# A nanobody against RuvC

The target is the crossover junction endodeoxyribonuclease RuvC from Chlorobaculum parvum, a member of the enzyme family that resolves Holliday junctions in DNA. The site comprises an exposed strand edge, a neighbouring helix and nearby loops.

Target sequence: MIVLGVDPGSRKTGYGVIAEAEGRLSVLGCGLIRPAASGTLHERIGQLCSGLEEVIANMKPEAVALETAFVGRNVRSALILGQVRGAVLATVIKLGLPVREYAPREIKLAVTGTGAARKEQVASMLPRLLGLEEAPKPLDVTDALGIAYCDLSRGASLTGHCGMTGSGKSRSKGWAAFVDAHPELLA

Starting nanobody: EVQLLESGGGLVQPGGSLRLSCAASGRTFPTFTFAWFRQAPGKERELVSEISADNSTKYADSVKGRFTISRDNSKNTLYLQMNSLKPEDTAVYYCNAKDKTKTIDWDYWGQGTLVTVSS

Co-folded model of the target and the binder:
């Protein structure tokens, strides 16, 4: 399973591609997409989408993971992020890839074991989990890898018996599927 | 699809030699810096050697004089000649290719090849 994590931004967008096979995780690639600094917002969004298409063509992910939008106190920044995220979503969906979204607390929980972790704690743990010498710079790349890591951890939980935290609906669905597969347990 | 594929790992006795290869495919790499990293069990991944697009090289102190990095741009292949191998060289060796000179930063990794140095 190959997942592309994306940390969208109008001036810098981080991406990280992680493969999972036989319970092993490996980073296939990561980096930034940097639209021209002199461009308008719309021009930068266009360049971002073109760069994302190129990353997808080069890395052949099977799914794309994003962090769920969090509306901060700055309305202008939130509107800009909304435009950027909408463009990313449209690009990915038009390329035929599934998109999955995770709350910041889910990503922090997956990486550090606690949803209350700070970004610095996430950045310090992620290299060890992925076998990197240090957290990639800038933090946007580390964040994108964390998003991809979270998706692969959640995917394993949905198809396996690993400890899921959070949504009881996912466990209920998995339990129902397990019971259907093992009718002998119903006596 | 861009791929980095390592080969040449295996079991070797102390004092022996191995040559690792990394075949890069799916694009051209003229401005890329290639590197070898390694990760021993329970340790962090560390830089072993790198070779820049202009063929300048760097080596970790622990491998200087024993390891030689090279690249063949016509075959898109990176090599690591490892001589006088020691048990502490036992690790999974990873190929890495980076380019930060363009609009998209690229940082590709192979899946690794195991080198075991033991009697």
């Amino acid at each position: 399973m190959i997942v592309l994590g994306v940390d969208p931004g109008s001036r810098k967008t981080g991406y990280g591609v992680i493969a999972e096979a036989e319970g092993r995780l490996s980073v296939l690639g990561c980096g930034l997409i940097r639209p021209a600094a002199s461009g308008t917002l719309h021009e930068r969004i266009g360049q971002l989408c073109s760069g994302l298409e190129e990353v997808i063509a080069n890395m052949k992910p099977e799914a794309v993971a994003l962090e769920t939008a969090f509306v901060g106190r700055n309305v202008r920044s939130a509107l800009i992020l909304g435009q950027v995220r909408g463009a990313v979503l449209a690009t990915v969906i038009k390329l035929g890839l599934p998109v999955r979204e995770y709350a910041p607390r889910e990503i922090k929980l997956a990486v550090t074991g606690t949803g209350a972790a700070r970004k610095e704690q996430v950045a310090s743990m992620l290299p060890r989990l992925l076998g990197l010498e240090e957290a990639p710079k800038p933090l946007d790349v580390t964040d994108a890898l964390g998003i991809a890591y979270c998706d692969l951890s959640r995917g394993a939980s949905l198809t396996g018996h690993c400890g899921m935290t959070g949504s009881g609906k996912s466990r209920s669905k998995g339990w129902a599927a397990f019971v259907d597969a093992h009718p002998e347990l119903l006596a | 699809e861009v791929q980095l594929l390592e080969s040449g790992g295996g079991l070797v006795q102390p004092g022996g030699s191995l040559r690792l290869s990394c075949a890069a495919s799916g694009r051209t790499f003229p401005t890329f810096t290639f590197a070898w990293f390694r990760q021993a069990p329970g340790k962090e991944r560390e830089l072993v050697s790198e070779i820049s697009a202009d063929n300048s090289t760097k080596y970790a102190d622990s491998v200087k004089g024993r390891f030689t990095i090279s690249r063949d741009n016509s075959k898109n292949t990176l090599y690591l000649q490892m001589n006088s191998l020691k048990p502490e060289d036992t690790a999974v060796y990873y190929c890495n290719a980076k380019d930060k000179t363009k609009t998209i930063d690229w940082d590709y990794w192979g899946q690794g090849t195991l080198v075991t140095v033991s009697s």

Residues are numbered sequentially along each chain, without an antibody numbering scheme. All structures and effects on binding are computed estimates, presumably reasonable but not measured.

At the start, the nanobody's CDR3 loop and the framework just after it run along the strand, pairing backbones with target Leu28, Cys30, Leu32 and Arg34. Binder Ile104, Trp106 and Tyr108 rest against the helix.

## CDR3 along the strand edge

The first design changes binder Asp105 to His, and predicted binding is much weaker. Asp105 forms a salt bridge with target Arg34 and lies against Gly31 and Leu32, while its backbone hydrogen-bonds to Tyr15 and Leu32. With histidine, the nanobody has no reliable placement. Losing the negative charge opposite the arginine is a plausible cause.

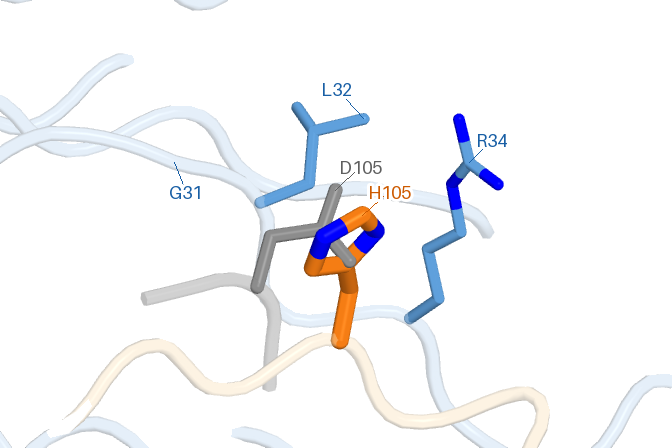
Binder Asp105 to His, with the old side chain in gray, the new one in orange, and target Gly31, Leu32 and Arg34 in blue. Throughout, dashed lines are the polar contacts of just the one model drawn; only those that persist from model to model count as bonds in the text.

Changing binder Asp105 to Tyr together with Asp107 to Met is predicted to be very damaging. Asp107 sits farther along CDR3, touching target Cys30 and pairing with its backbone. The design removes two negative charges from the segment that follows the strand, but its binding geometry is too uncertain to assign blame.

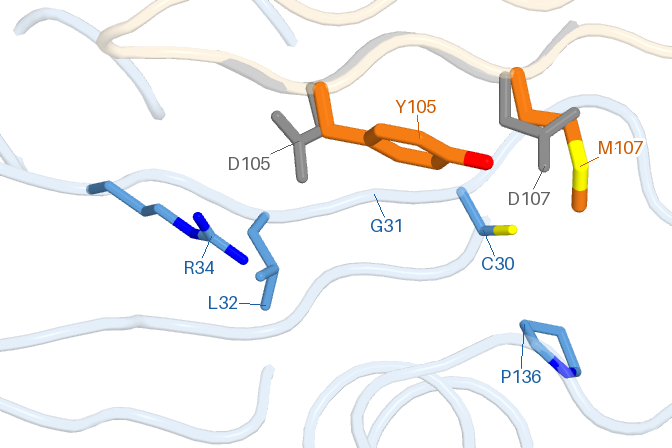
Binder Asp105 to Tyr and Asp107 to Met, with target Cys30, Gly31, Leu32, Arg34 and Pro136.

With binder Asp105 to Tyr alone, the modelled interaction also gets far weaker. No dependable complex emerges, so the tyrosine is enough to do the damage without the methionine. Its neutral ring cannot replace the salt bridge to target Arg34.

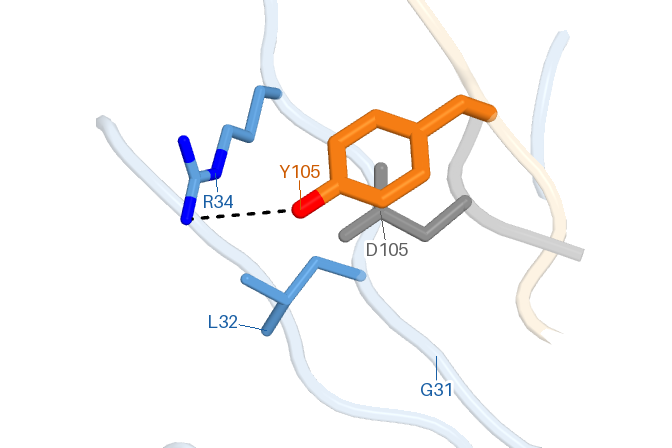
Binder Asp105 to Tyr beside target Gly31, Leu32 and Arg34.

The replacement of binder Asp105 to Lys is predicted to impair binding severely. In the original arrangement it would put a positive charge opposite target Arg34. Repulsion is a reasonable inference, although the new contacts cannot be established.

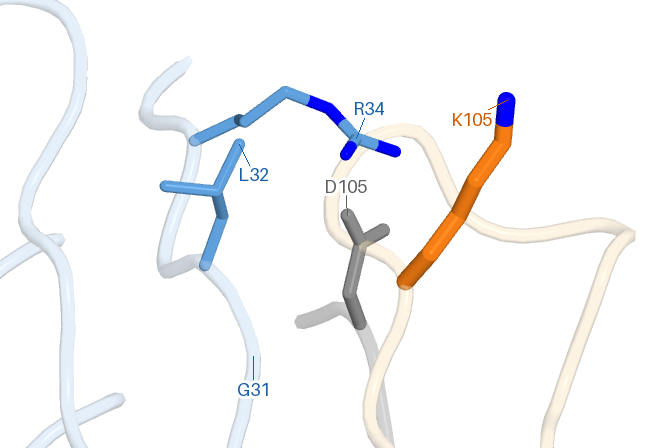
Binder Asp105 to Lys, overlaid on the earlier design's pose, with target Gly31, Leu32 and Arg34.

The next design combines Lys100 to Gln, Lys102 to Phe and Asp105 to Trp in CDR3, and predicted binding is far weaker. Beforehand, binder Lys100 only grazes target Arg34 and Lys137, and binder Lys102 hydrogen-bonds to that arginine through its backbone. Afterwards, the nanobody's position is unresolved. Losing Asp105 could account for this, but the replacements are not separated. The starting nanobody remains the best design so far.

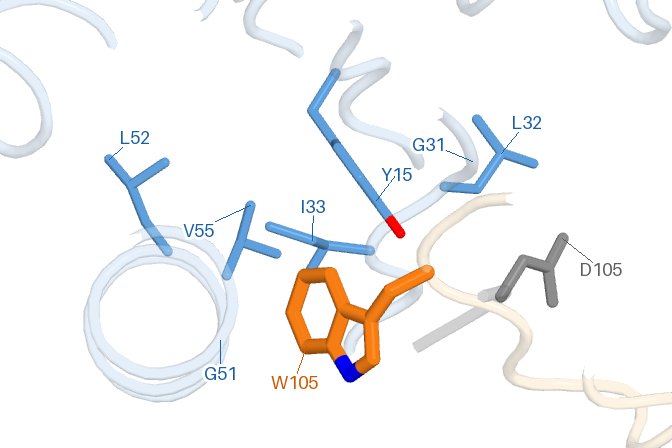
Binder Asp105 to Trp, overlaid on the earlier design's pose, with target Tyr15, Gly31, Leu32, Ile33, Gly51, Leu52 and Val55.

Changing binder Asp107 to Asn is predicted to improve binding. The neutral amide is similar in size to the acid and keeps both the packing and the backbone hydrogen bond with target Cys30. Elsewhere, binder Gln111 gains a hydrogen bond to target Ser26, while binder Ile104 loses contact with target Ile33. The unchanged local contacts do not explain the gain. Asn107 is carried forward.

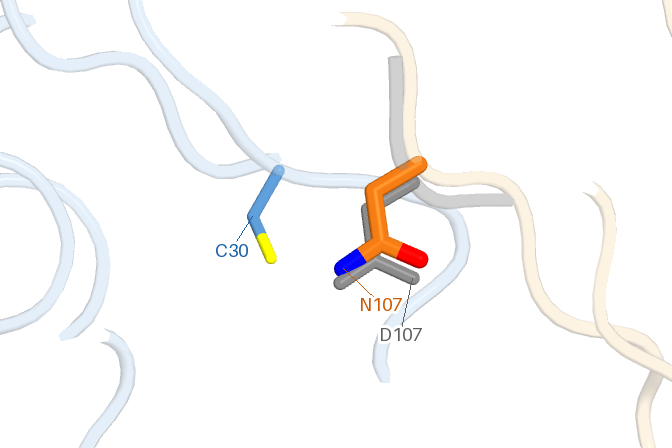
Binder Asp107 to Asn next to target Cys30.

Pairing Arg27 to Ser in CDR1 with Asp105 to Ile in CDR3 makes the modelled interaction much weaker than in the best design so far. Binder Arg27 has only a marginal contact with target Asn58, whereas binder Asp105 still holds the salt bridge to target Arg34. The new design has no trustworthy binding geometry, and the lost aspartate is the likelier cause.

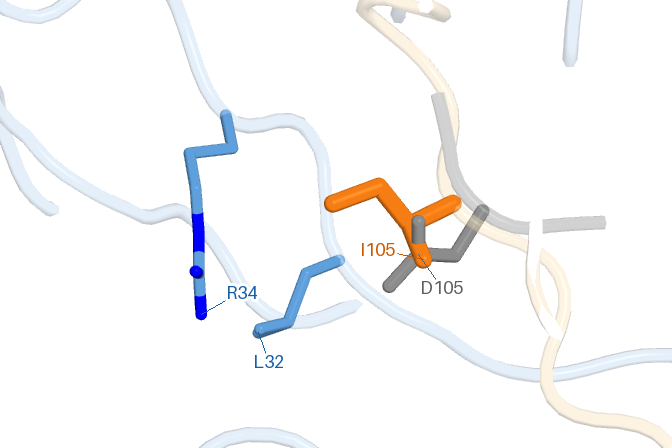
Binder Asp105 to Ile with target Leu32 and Arg34.

## CDR3 between strand and helix

Binder Lys102 to Pro with Ile104 to Tyr is predicted to be highly damaging. In the best design so far, Lys102 merely brushes target Arg34, and Ile104 lies against Gly51 and Glu54 of the target helix. The altered nanobody cannot be placed with confidence. Proline may restrict the loop, or tyrosine may be too large for the space. Neither is kept.

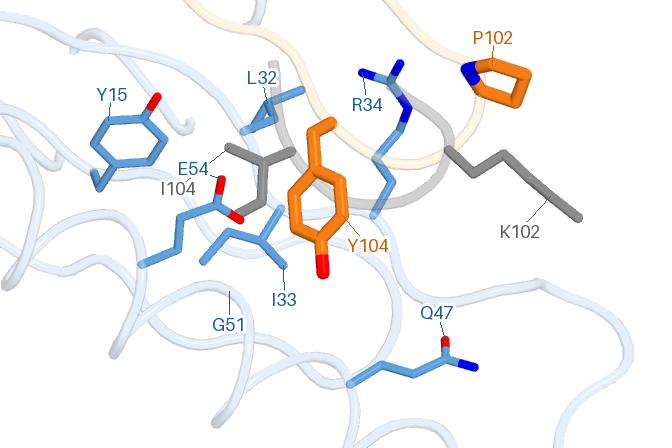
Binder Lys102 to Pro and Ile104 to Tyr, with target Tyr15, Leu32, Ile33, Arg34, Gln47, Gly51 and Glu54.

With Thr31 to Lys in CDR1 and Thr103 to Leu in CDR3, predicted binding is stronger. Binder position 31 has no steady target contact before or after. Leu103 keeps the threonine's backbone hydrogen bond to target Arg34 and adds packing against Ile33, Gln47 and Gly51. Binder Ile104 also gains contact with target Val55. The longer nonpolar side chain probably fills space between strand and helix, though this design alone does not isolate its effect. Both replacements are carried forward.

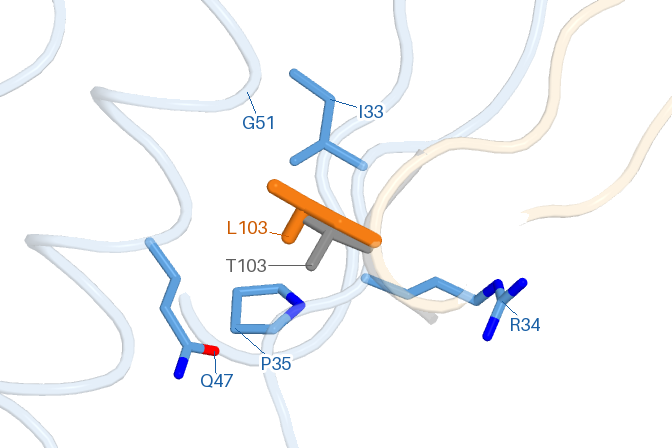
Binder Thr103 to Leu among target Ile33, Arg34, Pro35, Gln47 and Gly51.

Changing binder Leu103 to Phe and Asp105 to Gly is predicted to impair binding greatly. Phe103 still touches target Gln47 and Gly51 but trades Ile33 for Ser50. Gly105 loses the salt bridge to target Arg34 and the packing against Leu32. In the framework, Arg45 and Trp109 lose their packing against target Gly131 and Val27, respectively. Both edited positions keep their backbone hydrogen bonds, which suggests that backbone pairing cannot make up for lost side-chain contacts.

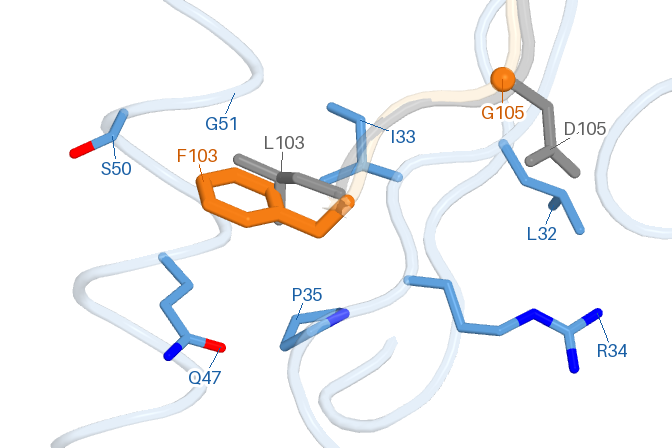
Binder Leu103 to Phe and Asp105 to Gly, with target Leu32, Ile33, Arg34, Pro35, Gln47, Ser50 and Gly51.

When binder Ile104 to Tyr is tried alone, the modelled interaction gets much weaker. Isoleucine fits among target Tyr15, Gly51, Glu54 and Val55, while tyrosine yields no convincing complex. The space probably suits a compact aliphatic group better than a long ring with a polar tip. Ile104 stays.

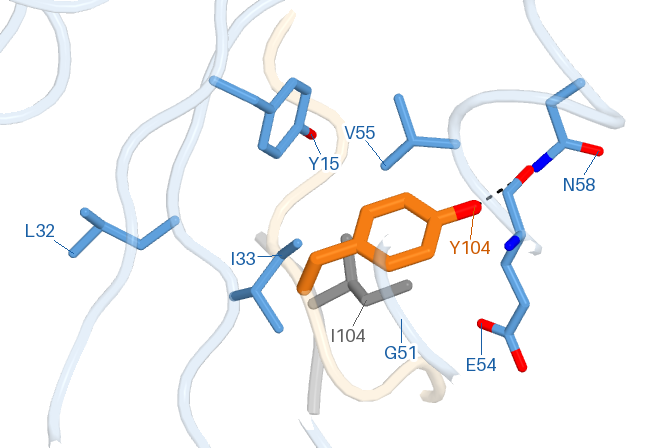
Binder Ile104 to Tyr with target Tyr15, Leu32, Ile33, Gly51, Glu54, Val55 and Asn58.

## The ends of CDR3 and the target's charged loop

Binder Lys98 to Arg is predicted to be tolerated, leaving binding about the same. Neither side chain makes steady contact with the target from this position early in CDR3, and the positive charge is conserved. The best design so far keeps Lys98.

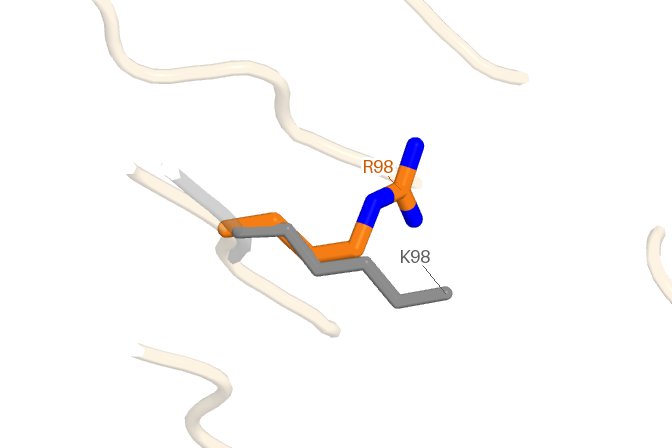
Binder Lys98 to Arg, with no target residue close enough to draw.

Together, Thr28 to Ala in CDR1, Asn55 to Gly in CDR2 and Asn107 to Asp in CDR3 are predicted to be advantageous. Binder positions 28 and 55 have no steady target contacts in either form. The restored Asp107 keeps its contacts with target Cys30 and now forms a salt bridge with Lys137, though it also lies near the negatively charged Glu133. Binder Arg45 gains a backbone hydrogen bond with target Glu134.

The salt bridge may help, but asparagine is favored in the earlier background, so the gain cannot be assigned to aspartate alone. All three replacements are carried forward.

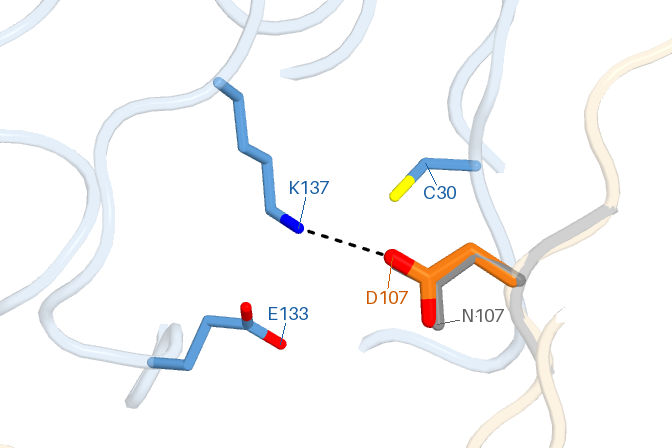
Binder Asn107 to Asp with target Cys30, Glu133 and Lys137.

## Around target Arg34

For binder Asp105 to Glu, predicted binding is far weaker. Glutamate keeps the backbone hydrogen bonds to target Tyr15 and Leu32 and the packing against Leu32, but loses the salt bridge to Arg34. The salt bridge between binder Lys98 and target Glu133, present in the best design so far, also disappears, as does the bond from binder Arg45 to target Glu134. Since the charge is unchanged, the extra methylene probably misplaces the carboxylate.

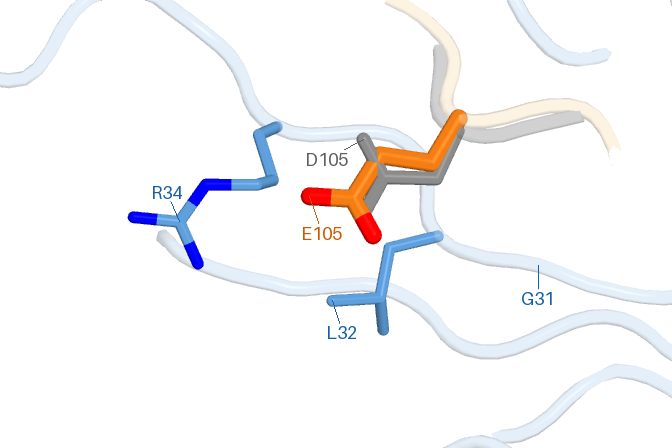
Binder Asp105 to Glu beside target Gly31, Leu32 and Arg34.

Returning binder Leu103 to Thr is predicted to be very damaging. Threonine keeps the backbone bond to target Arg34 and rests against that residue, but gives up Ile33, Gln47 and Gly51. The bonds from binder Lys98 and Arg45 to target Glu133 and Glu134 are again lost. This single replacement isolates the leucine's contribution and supports the inference that its packing matters.

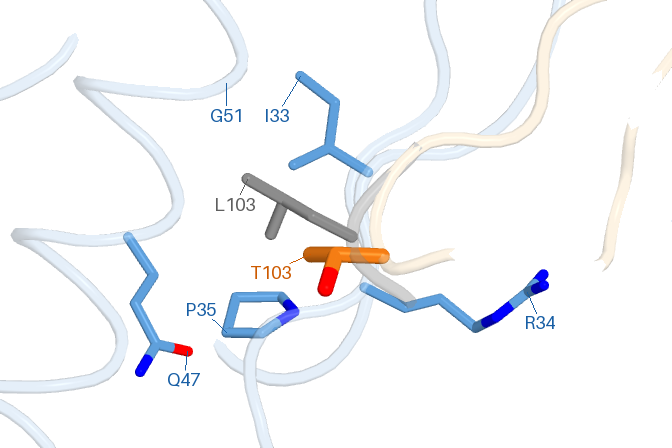
Binder Leu103 to Thr among target Ile33, Arg34, Pro35, Gln47 and Gly51.

## The whole interface

The best design overall carries Thr28 to Ala, Thr31 to Lys, Asn55 to Gly and Thr103 to Leu, with position 107 back at aspartate. Its predicted binding is far stronger than that of the starting nanobody, and its interface is modelled with confidence.

Final nanobody: EVQLLESGGGLVQPGGSLRLSCAASGRAFPKFTFAWFRQAPGKERELVSEISADGSTKYADSVKGRFTISRDNSKNTLYLQMNSLKPEDTAVYYCNAKDKTKLIDWDYWGQGTLVTVSS

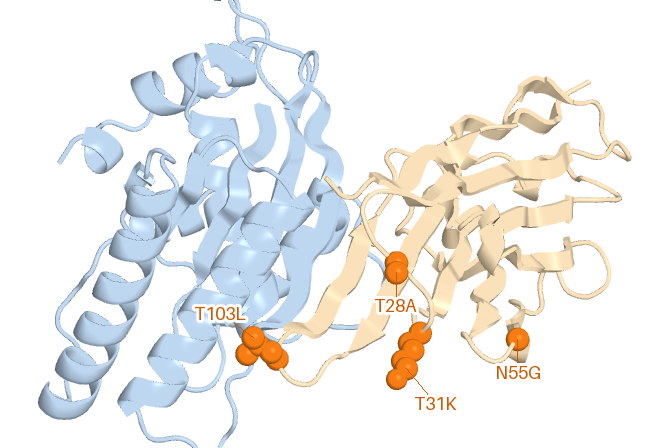
The final complex, with the target in pale blue, the binder in pale orange and side chains that differ from the start as orange spheres.

The predictions favor a CDR3 that pairs its backbone with the target strand and sets aliphatic side chains against the helix. At binder position 103 they favor leucine, which reaches both target Ile33 and the helix, over threonine. At 104 they favor isoleucine over tyrosine. At 105 they favor aspartate opposite target Arg34, apparently for both its charge and its length.

Binder position 107 accepts aspartate or asparagine, with no preference established across backgrounds. Binder Val2, Arg45, Trp106, Tyr108 and Trp109 also make contacts in the final model, but no replacement tests them. The changes to avoid, as far as the predictions go, are a small polar residue at 103, a bulky aromatic at 104 and any of the tested departures from aspartate at 105, even glutamate.